The binder, an antibody Fv, covers a mostly helical surface of the Geobacillus anti-sigma factor antagonist, where hydrophobic side chains lie among serines and a lysine.

Target: MIVNMEGVKYINSAGLGVIADSVMAARARQKELVIAGVEGSLAEIFHIVKFSSFIKLFATEKEAMDYFSGE

Starting antibody: VH: QVQLKESGPGLVAPSQSLSITCTVSGFSLTDYSVHWVRQPPGKGLEWLGVIYFFGMTAYNSALMSRVSISKDNSKSQVFLKMKSLQTDDTAMYYCARLDIKIDSGYSRMDYWGQGTSVTVSS VL: QAVVTQESALTTSPGETVTLTCRSSTGAVTTSNYANWVQEKPDHLFTGLIGGTSNRIPGVPARFSGSLIGDKAALTITGAQTEDEAIYFCALDFDPVWVFGGGTKLTVL

Structure prediction before any mutation:
């Protein structure tokens, strides 16, 4: 699963909680959820809240798609 | 008023399991993360793990096979479970709040509970 | 796992400036380690002082300051007082895990 966040500049703690819940729900079904479109200010937010240690982040949707295709 | 209060069994027999509850008030567990820390008698602090505000956990690698942290946001409770206790698990056990401020770029362990004493003895 | 090292004991006098340090076995301490300082007073009373290297927690006296000095995190007490006699722990964030130092016993004579 890929959540594309292109164009998103800001997210609050409630939104971060929804993302984390979605990741854990996917893991419970033995699926992986990754996030694409993580650049600029959003990348800075995701680093301070430790998302990069728990969730795979990609700058573009293409990079996230390439991750799932194994190439 | 921000408060954290630990509640545990006091005395545990060796090889048994430990459950401690941290009850919080004055803040939401969806906004703040919680650490578990212990202090054996006459020794320093040992970090056990954290449950981040978004629900994911991290553990001290030396203890991760025995430690589990969970929470119930609606009840304002954080739970520490440890299995296979031995006498060297005798300690004061604390929960502490972690404040992560996105806009200010800091992370602070600001409020601590009073601690609960756990003695592991046959 | 990273090892965090502090002075085991320091002695100062009322009115003096004292600096406690916090070193990481993995390399220089940076702002990404979000260094925290915690005070332990008798009867296991723990109080947060500083987080995120230099951010004083509300209610903490202005004489407490945090910084990076060389490769280490530092807690400076400018004008130490007798009530500052305590054990001071630092904690470093190694994302997503945290490690406490061994603690520094500060004596104020």

All structures and outcomes here are a model's predictions, plausible but untested by experiment. Numbering is sequential along each chain. Antibody residues are marked VH or VL, and unmarked residues belong to the target. Each round alters the best design so far, the parent.

## Round 1

VH Phe53 rests against Ser13, Leu16 and Val49; VH Asp103 grazes Tyr10. What follows changing phenylalanine 53 to glycine and aspartate 103 to asparagine?

Prediction: The modelled interaction gets weaker, with no reliable pose. Losing the ring probably removes useful packing.

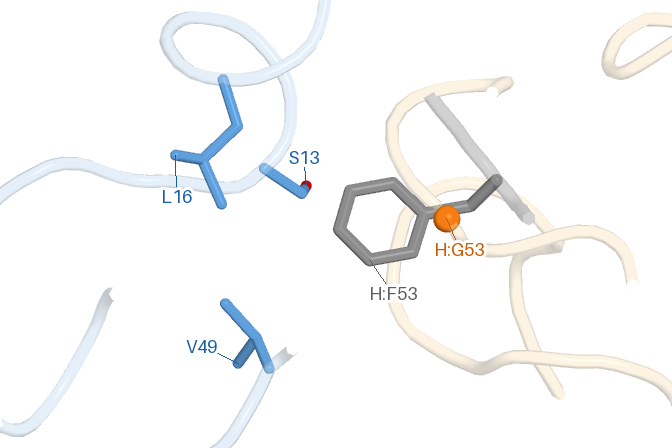
VH phenylalanine 53 (gray) to glycine (orange), with target Ser13, Leu16 and Val49 (blue). Throughout, dashed lines are the polar contacts of just the one model drawn; the text counts only contacts that most of the models share.

## Round 2

VH Thr30 brushes Ser13; VH Ile100 contacts Ile48. What about threonine 30 to serine and isoleucine 100 to valine?

Prediction: The modelled interaction strengthens, and both changes enter the parent. The contacts stay the same and do not explain the gain.

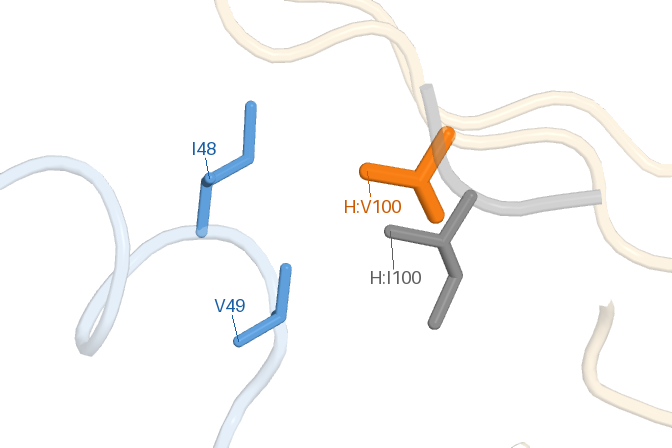
VH isoleucine 100 to valine, with Ile48 and Val49.

## Round 3

VH Phe54 meets target Ala20, Phe51 and Phe54; VL Pro96 meets target Ser53 and Phe54. How do VH phenylalanine 54 to asparagine and VL proline 96 to glutamine fare?

Prediction: The modelled interaction gets much weaker, and placement is uncertain. Polar amides likely suit this hydrophobic patch poorly.

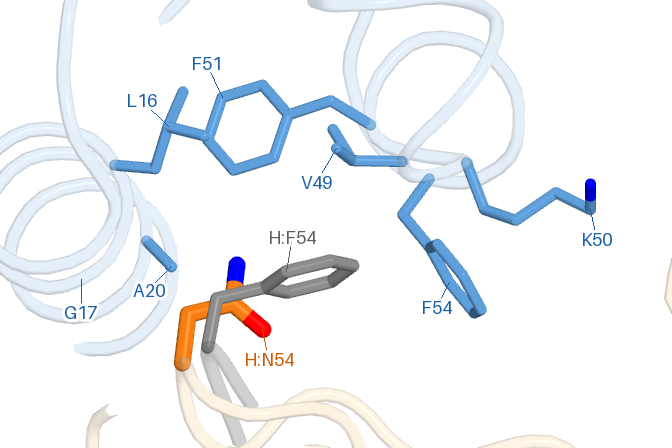
VH phenylalanine 54 to asparagine, overlaid on the parent's pose, with target Ala20, Phe51 and Phe54.

## Round 4

VH Tyr52 lies against target Lys50 and Phe54; VL Asp93 forms a salt bridge with Lys50. What comes of tyrosine 52 to histidine and aspartate 93 to serine?

Prediction: A much weaker modelled interaction, without a dependable pose. Reduced packing and the lost charge may both matter.

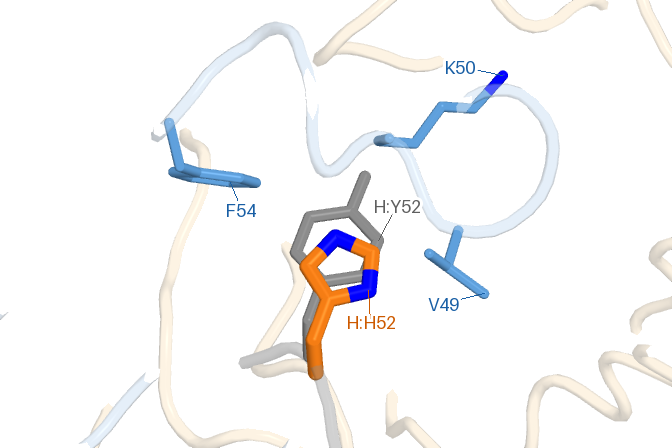
VH tyrosine 52 to histidine, with target Lys50 and Phe54.

## Round 5

VH Phe54 and VH Met56 share target Ala20 and Phe54, and the methionine also reaches Val23, Met24 and Ile55. What about VH phenylalanine 54 to tryptophan and methionine 56 to leucine?

Prediction: The modelled interaction weakens, leaving the pose unresolved. Both replacements are hydrophobic, which suggests that shape matters too.

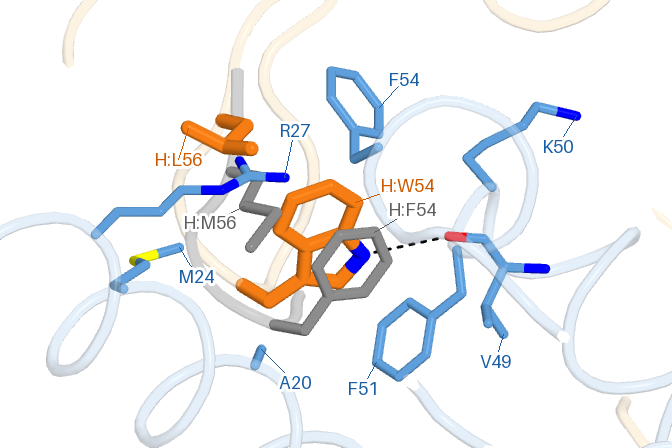
VH phenylalanine 54 to tryptophan and methionine 56 to leucine, with target Ala20, Met24 and Phe54.

## Round 6

VH Ile102 touches Ile45, Ile48 and Val49; VL Asp95 contacts Lys50 and hydrogen-bonds to Ser53. What follows isoleucine 102 to threonine and aspartate 95 to tryptophan?

Prediction: The modelled interaction weakens sharply, and no clear pose emerges. Both hydrophobic packing and polar pairing plausibly suffer.

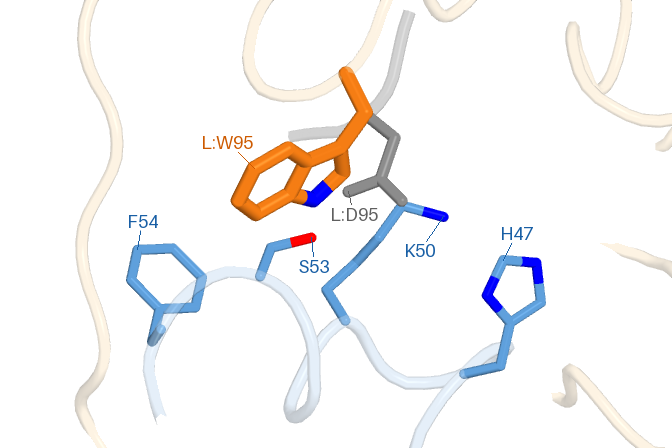
VL aspartate 95 to tryptophan, overlaid on the parent's pose, with Lys50 and Ser53.

## Round 7

VH Tyr52 and VL Asp95 both touch Lys50. How do tyrosine 52 to phenylalanine and aspartate 95 to alanine fare?

Prediction: The modelled interaction is far weaker, its geometry uncertain. Alanine cannot replace the side-chain hydrogen bond to Ser53, a possible cause.

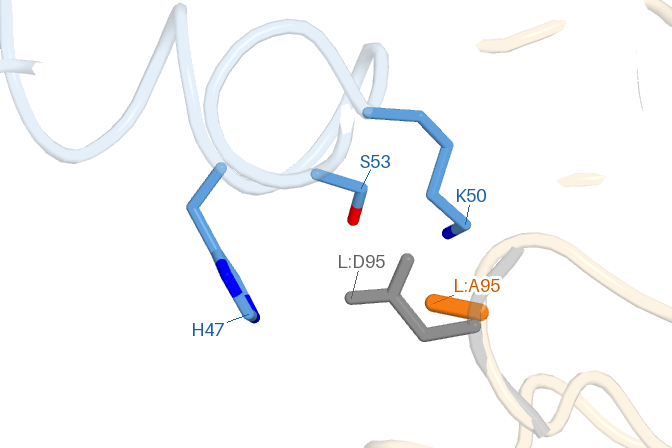
VL aspartate 95 to alanine, overlaid on the parent's pose, with Lys50 and Ser53.

## Round 8

VH Phe54 sits in the patch around Phe51; VL Tyr34 leans on Ile48. What about phenylalanine 54 to asparagine with tyrosine 34 to phenylalanine?

Prediction: The modelled interaction gets much weaker, with no trustworthy pose. Suspicion falls on the asparagine, shared with round 3 but never tested alone.

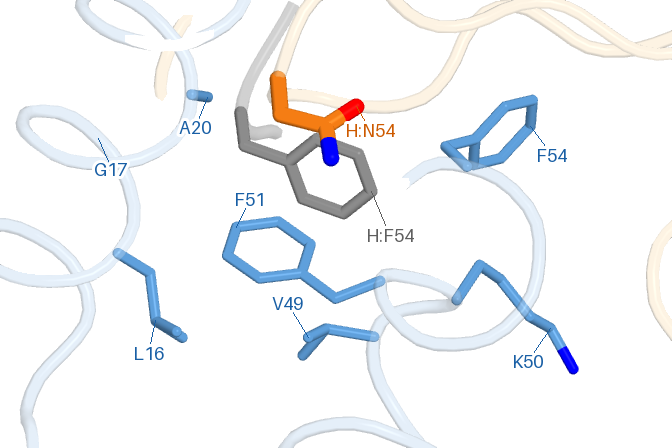
VH phenylalanine 54 to asparagine, with Ala20, Val49 and Phe51.

## Round 9

VL Asp93 and VL Asp95 both engage Lys50. What comes of aspartate 93 to serine and aspartate 95 to glutamate?

Prediction: A far weaker modelled interaction, lacking a settled pose. A longer acid at VL 95 apparently cannot make up for the lost salt bridge, and may itself fit poorly.

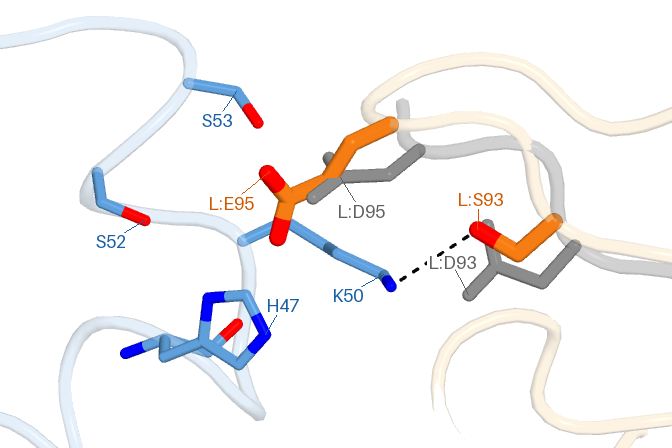
VL aspartate 93 to serine and aspartate 95 to glutamate, with Lys50 and Ser53.

## Round 10

VH Tyr52 packs against Lys50, whose charge pairs with VL Asp93. What follows tyrosine 52 to glutamate and aspartate 93 to leucine?

Prediction: The modelled interaction weakens greatly, and the pose is doubtful. Moving the acid likely sacrifices both ring packing and the salt bridge.

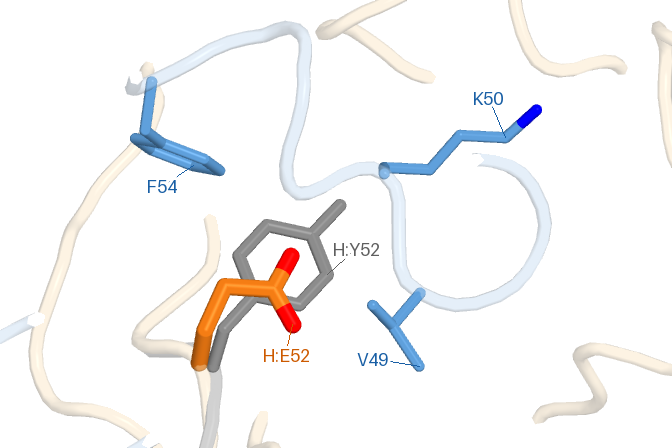
VH tyrosine 52 to glutamate, with target Lys50 and Phe54.

## Round 11

VH Tyr52 contacts target Lys50 and Phe54; VH Val100 contacts Ile48. How do tyrosine 52 to phenylalanine and valine 100 to isoleucine fare?

Prediction: The modelled interaction is about unchanged, so the parent stays. The ring keeps its partners, and isoleucine adds Val49. The hydroxyl seems dispensable, pointing to the VL change as round 7's problem.

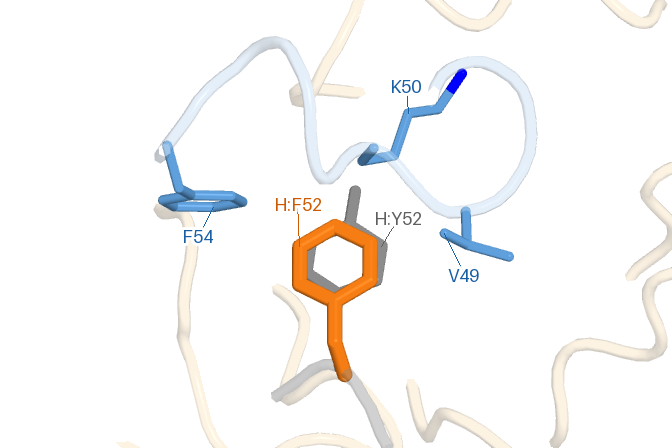
VH tyrosine 52 to phenylalanine, with target Lys50 and Phe54.

## Round 12

VH Ser33 has no consistent target contact; VH Tyr52 rests on Lys50. What about serine 33 to aspartate and tyrosine 52 to glutamate?

Prediction: The modelled interaction becomes much weaker, with no reliable placement. Extra negative charge seems a poor substitute for the ring, even near a lysine.

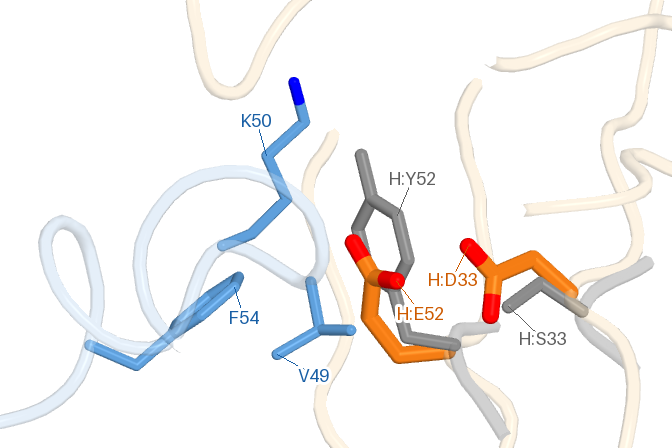
VH serine 33 to aspartate and tyrosine 52 to glutamate, with target Lys50 and Phe54.

## Round 13

VH Ile102 meets Ile45, Ile48 and Val49; VL Asp95 meets Lys50 and Ser53. What follows isoleucine 102 to phenylalanine and aspartate 95 to leucine?

Prediction: The modelled interaction weakens steeply, its pose undetermined. Leucine offers no charge or side-chain hydrogen bond, and the ring may fit awkwardly.

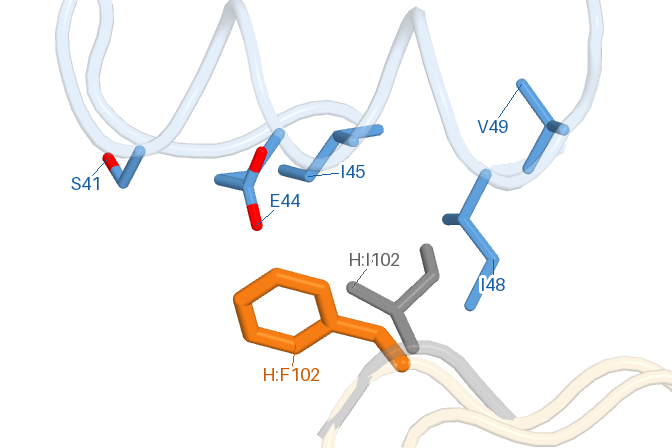
VH isoleucine 102 to phenylalanine, overlaid on the parent's pose, with Ile45, Ile48 and Val49.

## Round 14

VH Ser30 grazes Ser13; VH Phe54 contacts target Ala20, Phe51 and Phe54. What comes of VH serine 30 to methionine and phenylalanine 54 to tyrosine?

Prediction: The modelled interaction gets stronger, and both changes are kept. Methionine still only grazes Ser13. Tyrosine retains the ring's contacts, adds Val49 and hydrogen-bonds to its backbone, a plausible contribution that this pairing does not isolate.

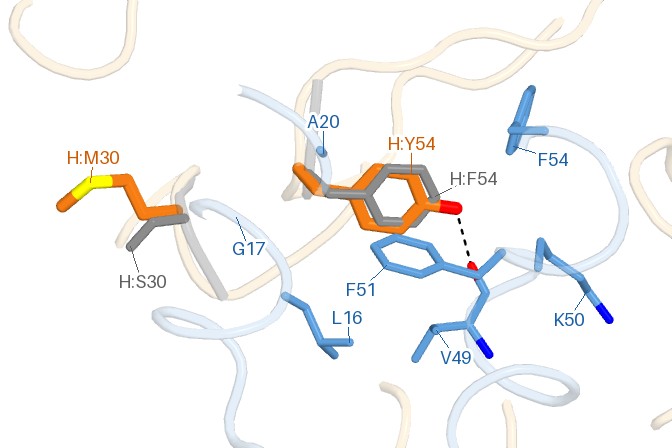
VH serine 30 to methionine and phenylalanine 54 to tyrosine, with Ala20, Val49 and Phe51.

## Round 15

In this parent, VH Ile102 touches Ile45 and VL Pro96 touches Ser53. How do isoleucine 102 to tyrosine and proline 96 to glutamate fare?

Prediction: The modelled interaction weakens. Tyrosine keeps Ile45, while glutamate contacts target Lys50, Ser53 and Phe54 and hydrogen-bonds to Ser53. VL Asp95 loses its packing against Lys50, so the neighboring acids may compete.

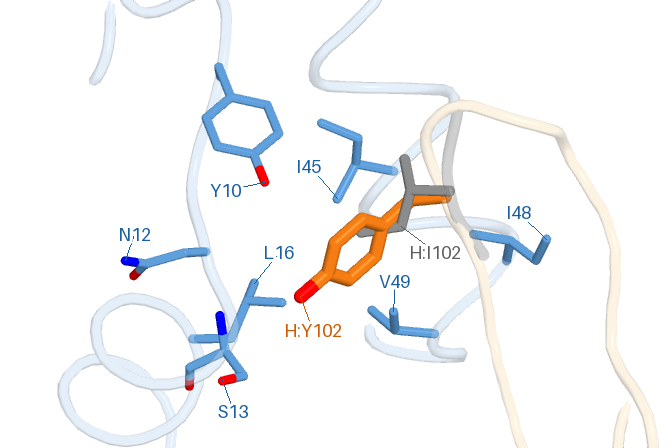
VH isoleucine 102 to tyrosine, with Ile45, Ile48 and Val49.

## Round 16

Neither VH Arg108 nor VL Ile57 touches the target consistently. What about arginine 108 to glutamate and isoleucine 57 to valine?

Prediction: A much stronger modelled interaction makes this the parent. Neither new residue makes steady contact, but VH Val100 gains Val49 and VH Ile102 gains Ser13. An indirect adjustment of their loop, CDR-H3, is possible.

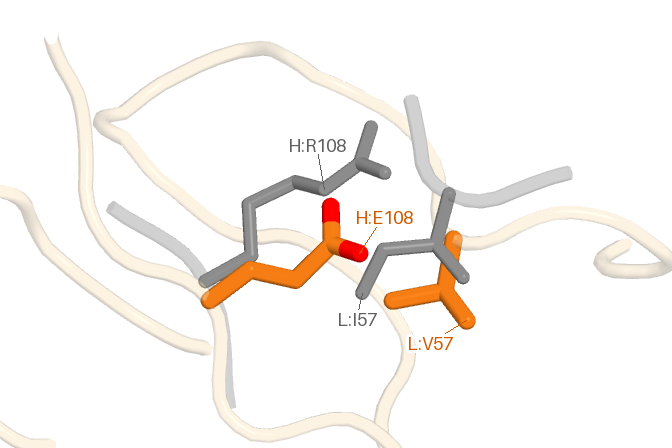
VH arginine 108 to glutamate and VL isoleucine 57 to valine, with no target residue close enough to show.

## Round 17

VH Asp31 hydrogen-bonds to Ser13; VH Ile102 contacts Ser13, Leu16, Ile45 and Val49. What follows aspartate 31 to tyrosine and isoleucine 102 to phenylalanine?

Prediction: The modelled interaction gets weaker. Tyrosine rests on Ser13 without the hydrogen bond, while phenylalanine keeps the old contacts and adds Asn12. The extra packing may not repay the lost bond.

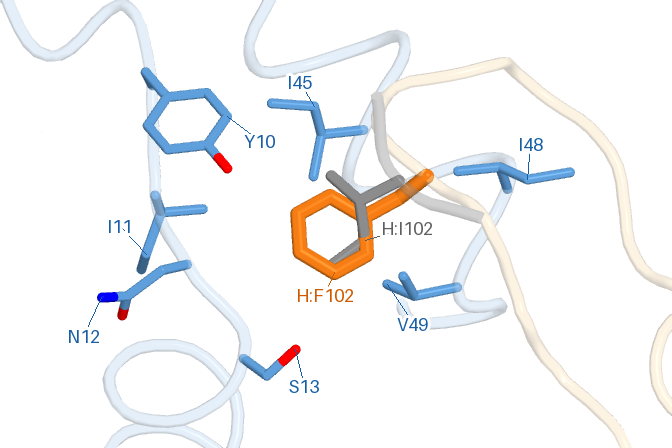
VH isoleucine 102 to phenylalanine, with Asn12, Ser13, Ile45 and Val49.

## What the predictions favor

The best design is that of round 16, with predicted binding far stronger than at the start. It carries VH Met30, Tyr54, Val100 and Glu108, plus VL Val57.

Final antibody: VH: QVQLKESGPGLVAPSQSLSITCTVSGFSLMDYSVHWVRQPPGKGLEWLGVIYFYGMTAYNSALMSRVSISKDNSKSQVFLKMKSLQTDDTAMYYCARLDVKIDSGYSEMDYWGQGTSVTVSS VL: QAVVTQESALTTSPGETVTLTCRSSTGAVTTSNYANWVQEKPDHLFTGLIGGTSNRVPGVPARFSGSLIGDKAALTITGAQTEDEAIYFCALDFDPVWVFGGGTKLTVL

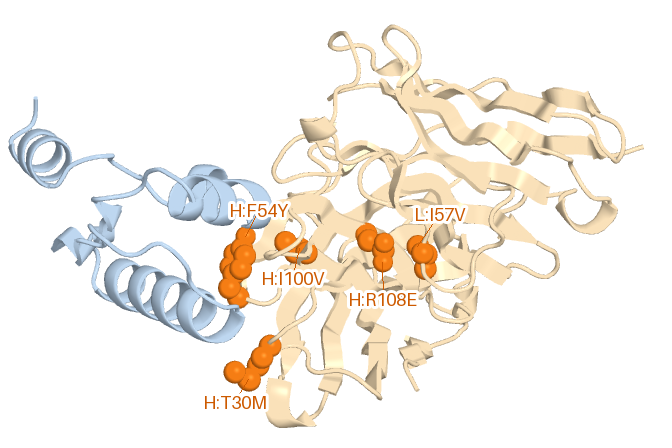
The final complex, target pale blue and binder pale orange, with side chains that differ from the start as orange spheres.

On the hydrophobic surface, the predictions favor aromatic rings at VH 52, 53 and 54, the last a tyrosine reaching the backbone of Val49. Flexible VH Met56, aliphatic residues at VH 100 and 102, VL Tyr34 and VL Pro96 complete the packing. Aspartates supply the polar contacts: VL 93 with Lys50, VL 95 with Ser53, VH 31 with Ser13 and VH 103 with Tyr10. Positions outside the contact surface can matter too.

Because the changes come in pairs, preferences at single positions remain inferences. The predictions favor avoiding small or charged replacements for the VH rings, aromatic bulk at VH 102, and any disturbance of the VL aspartates around Lys50.